The target was 6,7-dimethyl-8-ribityllumazine synthase from Aeropyrum pernix.

Target sequence: MSCGDKIRIAIVVSEFNYDVTRVMEEKAIDHARFLGAEVSLVARSPGTFDTPFIVSRLLATHSEVDAVAVLGAVIKGDTKHDEVVAHQAARKLLDLSIEYGKPVTLGIIGPGASRLEAIERAEEYARRAVESAVKLARRSKELSGEC

Starting antibody Fv, numbered sequentially along each chain: VH: DVQLQESGPSLVKPSQTLSLTCSVTGDSVTAGRWSWIRKFPGNRLEYMGFVQFTGVRVYNPSLKSRISITRDTSKNQYYLDLNSVTTEDTATYYCANRRGAYWGQGTLVTVSA VL: DIVLTQSPATLSVTPGNSVSLSCRASQSVNTALHWYQQKSHESPRLLIKYADELFSGIPSRFSGSGSGTDFTLSINSVETEDFGMYFCQQGYINPGTFGGGTKLEIK

Binding was never measured; every structure and outcome here came from computational prediction.

## Variant 1

Taken on its own, VH Gly32 to Val appeared to favor predicted binding. The glycine, in CDR-H1, had only grazed Ser144 and Glu146 of the target, whereas valine packed against both. That added surface probably outweighed the loss of a hydrogen bond from VL Asn30 to the target's Val39 backbone and of VL Tyr92 packing on its Ser40. This variant became the parent.

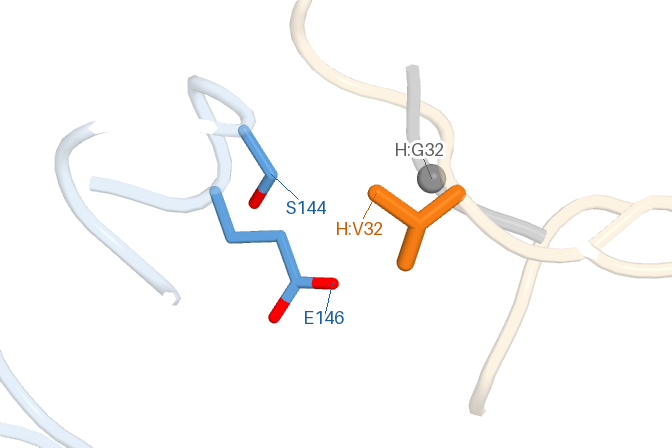
VH Gly32 to Val beside Ser144 and Glu146, with the old side chain gray, the new one orange and target residues blue. Throughout, dashed lines are the polar contacts of just the one model drawn; the description keeps to bonds found in a majority of the models.

## Variant 2

Combining VH Arg33 to Gln, VH Gln52 to Leu, VL Tyr50 to Met and VL Ile93 to Arg greatly weakened the predicted interaction. In the parent, VH Arg33 and Gln52 hydrogen-bonded to the target backbone at Ser63 and Tyr100, respectively. VL Tyr50 lay against the target's Arg8 and Glu64, and VL Ile93 against its Thr61 and His62. The variant could not be placed reliably, and no single substitution could be blamed.

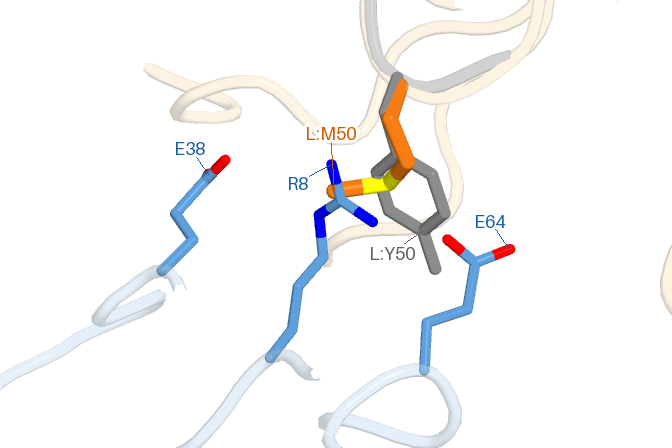
VL Tyr50 to Met, overlaid on the parent's pose, with target Arg8, Glu38 and Glu64.

## Variant 3

VL Asn30 to Arg, Tyr50 to Lys, Ile93 to Phe and Asn94 to Ser brought a large loss in predicted affinity, with no trustworthy complex. VL Asn30 had hydrogen-bonded to the target's Ser40 backbone. VL Asn94 had packed on the target's Thr61 and shared a main-chain hydrogen bond with it. Serine could in principle keep that bond, but all three light-chain loops had changed at once.

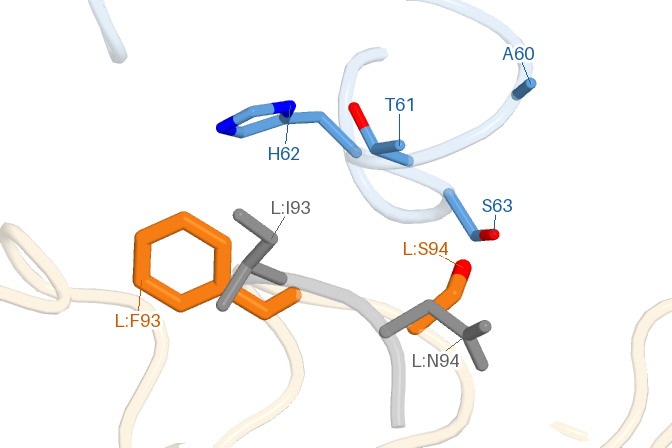
VL Asn94 to Ser and Ile93 to Phe, overlaid on the parent's pose, with target Ala60 through Ser63.

## Variant 4

Together, VH Val32 to Thr, VH Arg33 to Thr, VL Asn30 to Val and VL Thr31 to Tyr appeared to disfavor modelled binding strongly. VL Thr31 had packed against and hydrogen-bonded to the target's Glu38, a close fit that tyrosine might crowd, and valine at VL 30 had no side-chain donor for the target's Ser40. Without a credible pose, these remained guesses.

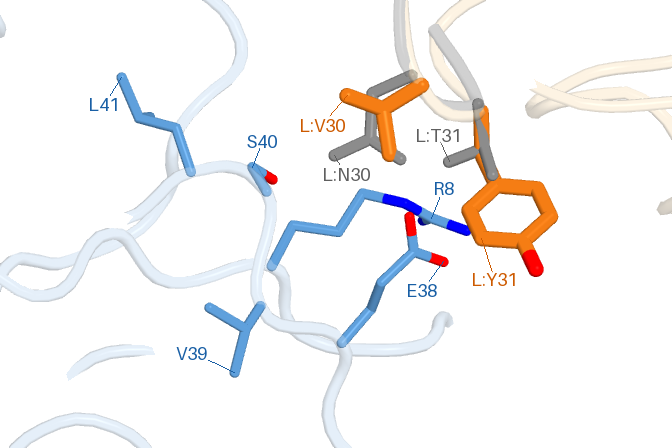
VL Thr31 to Tyr and Asn30 to Val, overlaid on the parent's pose, with target Arg8 and Glu38 through Leu41.

## Variant 5

The combination of VH Thr30 to Asn with VL Asn30 to Asp, Gly91 to Ala and Tyr92 to Trp sharply weakened the predicted interaction and left the docking uncertain. VH Thr30 and VL Gly91 had been marginal contacts, while VL Tyr92 rested on the target's His62. Aspartate at VL 30 gave up the amide donor and put negative charge near the target's Glu38, a possible cost.

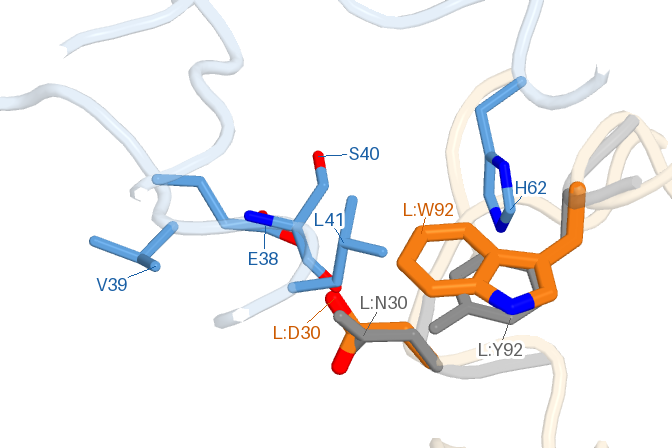
VL Tyr92 to Trp and Asn30 to Asp, overlaid on the parent's pose, with target Glu38, Ser40 and His62.

## Variant 6

VL Tyr50 to Gln gave a steep drop in predicted affinity. This CDR-L2 tyrosine had packed against the target's Arg8 and Glu64 while hydrogen-bonding to Glu64. Glutamine can hydrogen-bond too, yet no convincing complex formed, suggesting that the ring's reach and flat surface mattered.

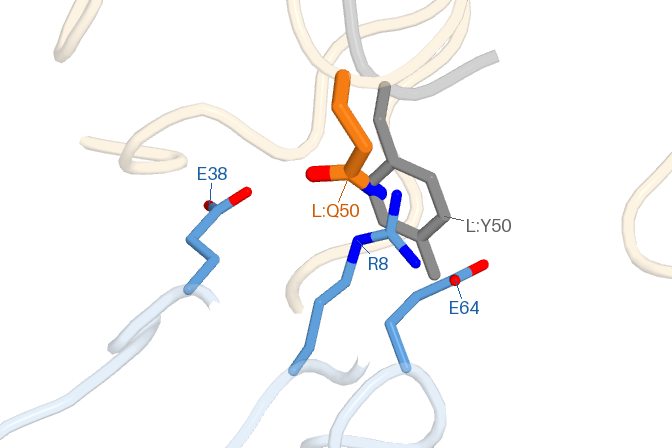
VL Tyr50 to Gln with target Arg8, Glu38 and Glu64.

## Variant 7

As a group, VH Thr30 to Asp, VH Phe50 to Tyr, VH Val58 to Leu and VL Gly91 to His appeared highly unfavorable to predicted binding. VH Phe50 had packed on the target's Ser63, with VH Val58 brushing Ala60 and Ser63, and VL Gly91 brushing Glu64. Added bulk around this target loop may have been the trouble, though no dependable pose showed it.

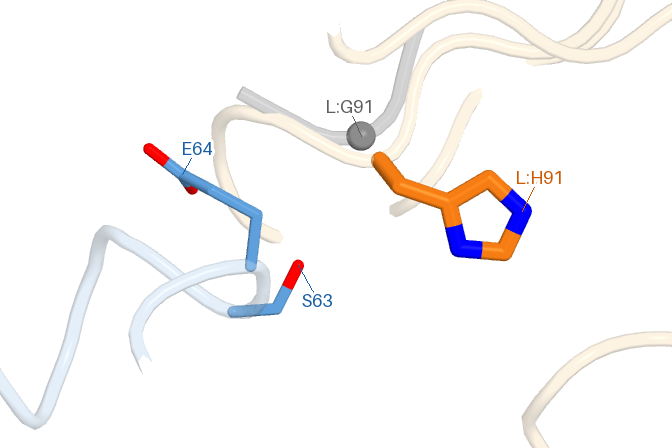
VL Gly91 to His with target Ser63 and Glu64.

## Variant 8

The thing to know about VL Ile93 to Leu was that it greatly weakened the predicted interaction with the target. Isoleucine in CDR-L3 had packed on the target's Thr61 and His62. Leucine differs only in branching, so the old contacts did not explain why the complex could no longer be modelled with confidence.

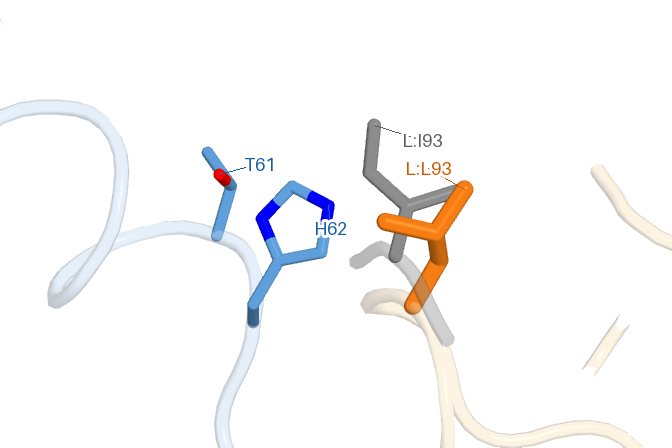
VL Ile93 to Leu with target Thr61 and His62.

## Variant 9

VH Thr30 to Lys, VH Thr54 to Ser, VL Tyr50 to Met and VL Tyr92 to Phe produced a major loss in computed affinity and no settled pose. VH Thr54 had packed on the target's Glu99 and hydrogen-bonded to its backbone; serine retained the hydroxyl but lacked the methyl. The missing ring at VL 50 was another plausible cause.

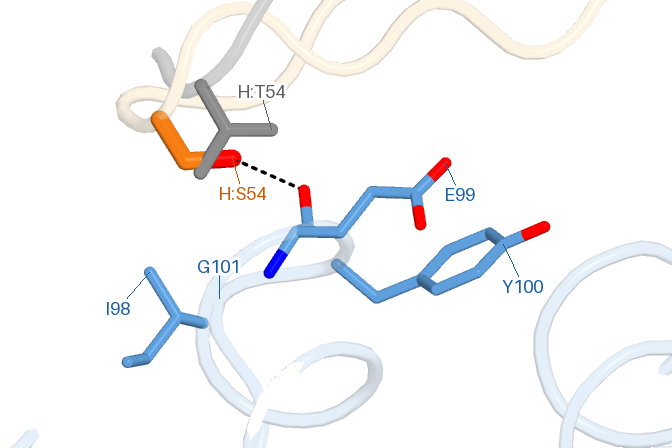
VH Thr54 to Ser with target Ile98 through Gly101.

## Variant 10

Taken together, VH Ala31 to Arg, VH Arg98 to Lys, VL Gly91 to Ala and VL Ile93 to Leu appeared to disfavor predicted binding heavily. VH Ala31 had skimmed the target's Ser144, and VH Arg98, in CDR-H3, had packed on its Glu146. The binding mode became unclear, but since the leucine alone had done as much in this parent, little could be learned about the rest.

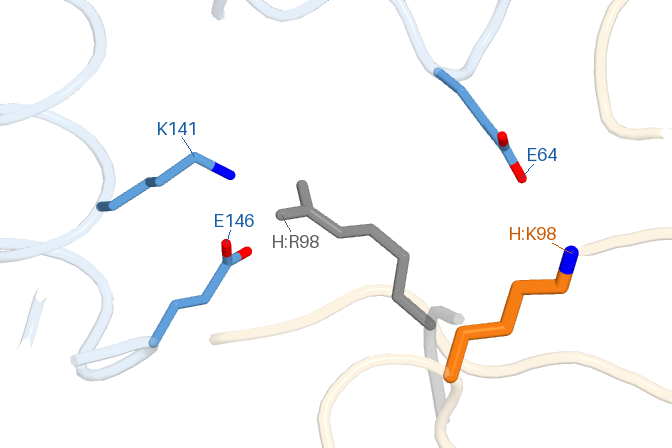
VH Arg98 to Lys, overlaid on the parent's pose, with target Glu64, Lys141 and Glu146.

## Variant 11

VH Thr30 to Val, VH Thr54 to Leu, VL Tyr50 to Asp and VL Tyr92 to Trp left the predicted interaction far weaker and its geometry unresolved. Leucine at VH 54 had no hydroxyl to offer the target's Glu99 backbone, and aspartate at VL 50 would have faced the like-charged Glu64. Either might have hurt.

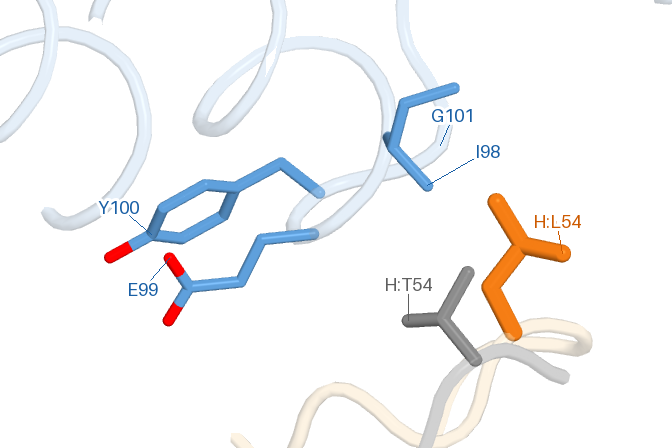
VH Thr54 to Leu, overlaid on the parent's pose, with target Ile98 through Gly101.

## Variant 12

VL Tyr92 to Arg caused a large fall in predicted affinity, with no reliable placement. The tyrosine had packed against the target's His62, and a flexible, charged chain was presumably a poor replacement for its ring.

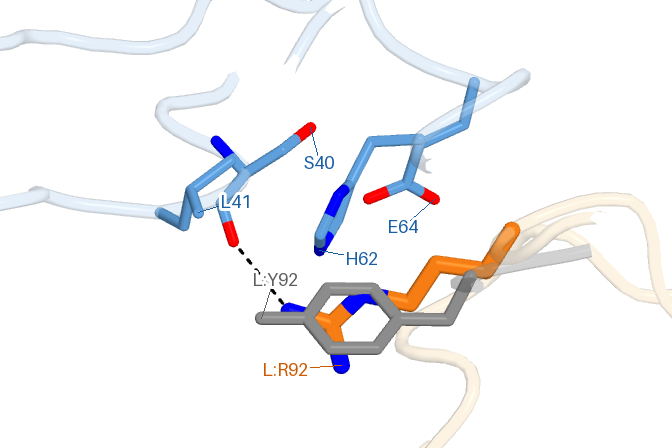
VL Tyr92 to Arg with target Ser40, Leu41, His62 and Glu64.

## Variant 13

On its own, VL Tyr50 to Arg appeared strongly unfavorable to modelled binding and yielded no credible complex. Arginine might have paired with the target's Glu64, but would also have sat beside its Arg8. As with glutamine, the simplest inference was that this site needed the tyrosine's packing. The parent was still variant 1.

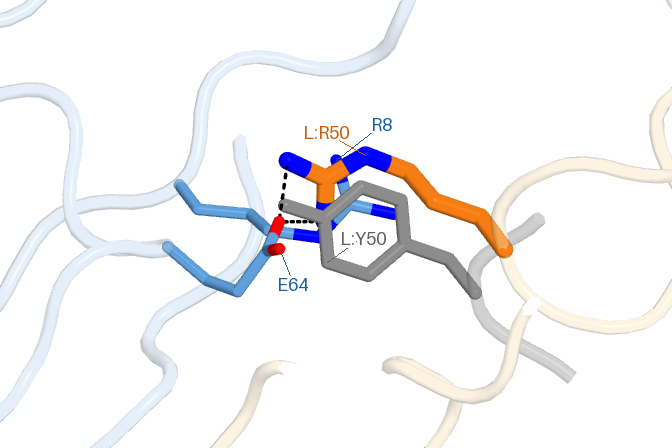
VL Tyr50 to Arg with target Arg8 and Glu64.

## Variant 14

Combining VH Arg33 to Asp, VH Val56 to Lys, VH Val58 to Ile and VL Ile93 to Leu strengthened the predicted interaction. In CDR-H2, VH Val56 had simply packed on the target's Glu99 and Tyr100; lysine kept the Tyr100 contact and formed a salt bridge with Glu99. VH Asp33 made no lasting target contact, but VH Arg98 took over the hydrogen bond to the target's Ser63 backbone, despite coming close to its Lys102. VH Ile58 stayed peripheral, while VH Val32 lost its packing on target Ser144 and VH Gln52 its bond to target Tyr100.

VL Leu93 packed as isoleucine had, so its earlier penalty apparently depended on context. The salt bridge was an attractive explanation for the gain, but was never isolated. All four substitutions entered the new parent.

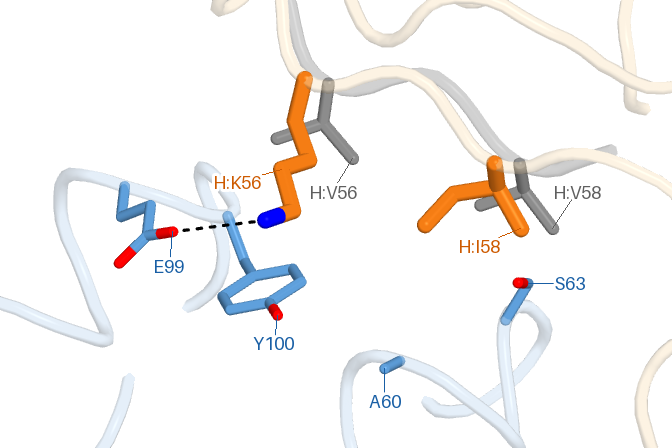
VH Val56 to Lys and Val58 to Ile with target Ala60, Ser63, Glu99 and Tyr100.

## Variant 15

VH Ala31 to Leu, VH Lys56 to Arg, VL Thr31 to Asn and VL Asn94 to Glu gave a severe loss in predicted affinity and an indeterminate pose. In this parent, VL Asn94 also hydrogen-bonded to the target's Ala60 backbone and Ser63, and glutamate lacked its side-chain donor. The contacts of VH Lys56 with target Glu99 and VL Thr31 with target Glu38 were at risk too, so the cause stayed open.

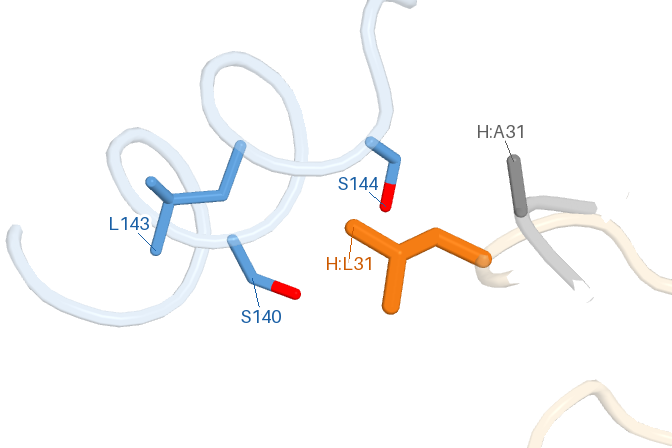
VH Ala31 to Leu, overlaid on the parent's pose, with target Ser140, Leu143 and Ser144.

## Variant 16

Together, VH Thr30 to Ala, VH Val32 to Asn, VH Gln52 to Leu and VL Gly96 to Pro appeared to favor predicted binding. Where VH Val32 no longer held a contact, asparagine hydrogen-bonded to the target's Ser144 backbone. VH Leu52 packed on the target's Tyr100, which glutamine had only brushed, and VH Lys56 added packing on Glu99. Neither VH 30 nor VL 96 engaged the target steadily before or after, though proline may have stiffened CDR-L3. The credit could not be divided, and all four were kept.

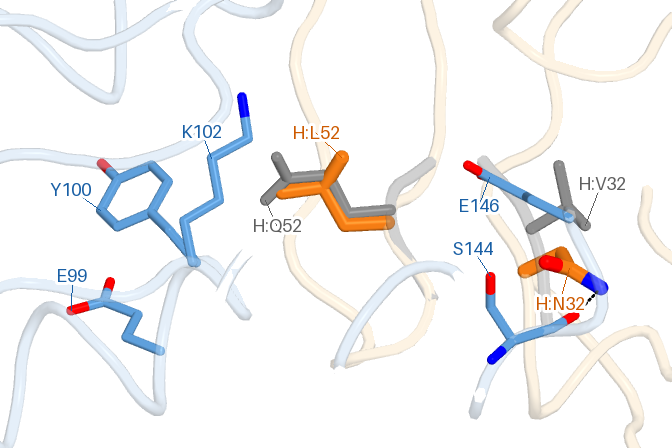
VH Gln52 to Leu and Val32 to Asn with target Glu99, Tyr100, Lys102, Ser144 and Glu146.

## The best design and what the predictions favored

Variant 16 was the best overall, with a confidently modelled interface and predicted binding far better than at the start. It carried VH Ala30, Asn32, Asp33, Leu52, Lys56 and Ile58, with VL Leu93 and Pro96.

Final sequence: VH: DVQLQESGPSLVKPSQTLSLTCSVTGDSVAANDWSWIRKFPGNRLEYMGFVLFTGKRIYNPSLKSRISITRDTSKNQYYLDLNSVTTEDTATYYCANRRGAYWGQGTLVTVSA VL: DIVLTQSPATLSVTPGNSVSLSCRASQSVNTALHWYQQKSHESPRLLIKYADELFSGIPSRFSGSGSGTDFTLSINSVETEDFGMYFCQQGYLNPPTFGGGTKLEIK

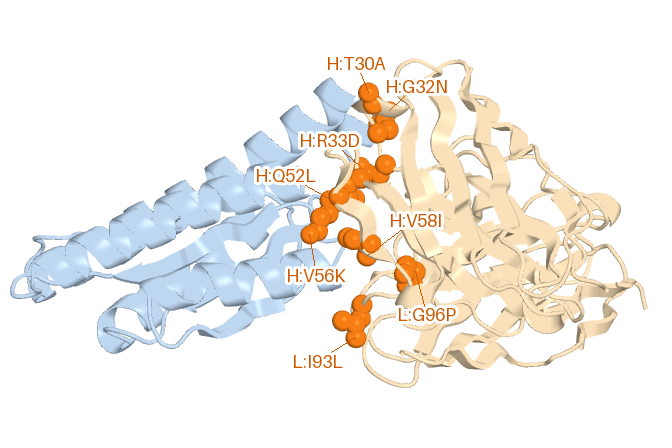
The final complex, with the target pale blue, the antibody pale orange and side chains changed from the start as orange spheres.

The predictions most clearly favored keeping tyrosine at VL 50, against the target's Arg8 and Glu64, and at VL 92, against its His62. The target's Ala60 to Glu64 stretch was also held by an aliphatic side chain at VL 93, VL Asn94, VL His34, VH Phe50 and VH Arg98. Small polar residues at VL 30 and 31 met the target's Ser40 and Glu38, while VL Lys49, VL Glu53 and VH Arg99 formed salt bridges with its Asp5, Arg8 and Asp66, respectively.

The gains all involved the heavy chain, although only valine at VH 32 was isolated. The favored combination offered the target's Glu99 and Tyr100 a hydrophobe at VH 52, a threonine at VH 54 and a lysine at VH 56, with a hydrogen-bonding amide at VH 32 for its Ser144. The predictions argued against replacing either light-chain tyrosine with a flexible polar or charged residue and, less certainly, against crowding the target's Ser63 and Glu64 or removing donors to its backbone.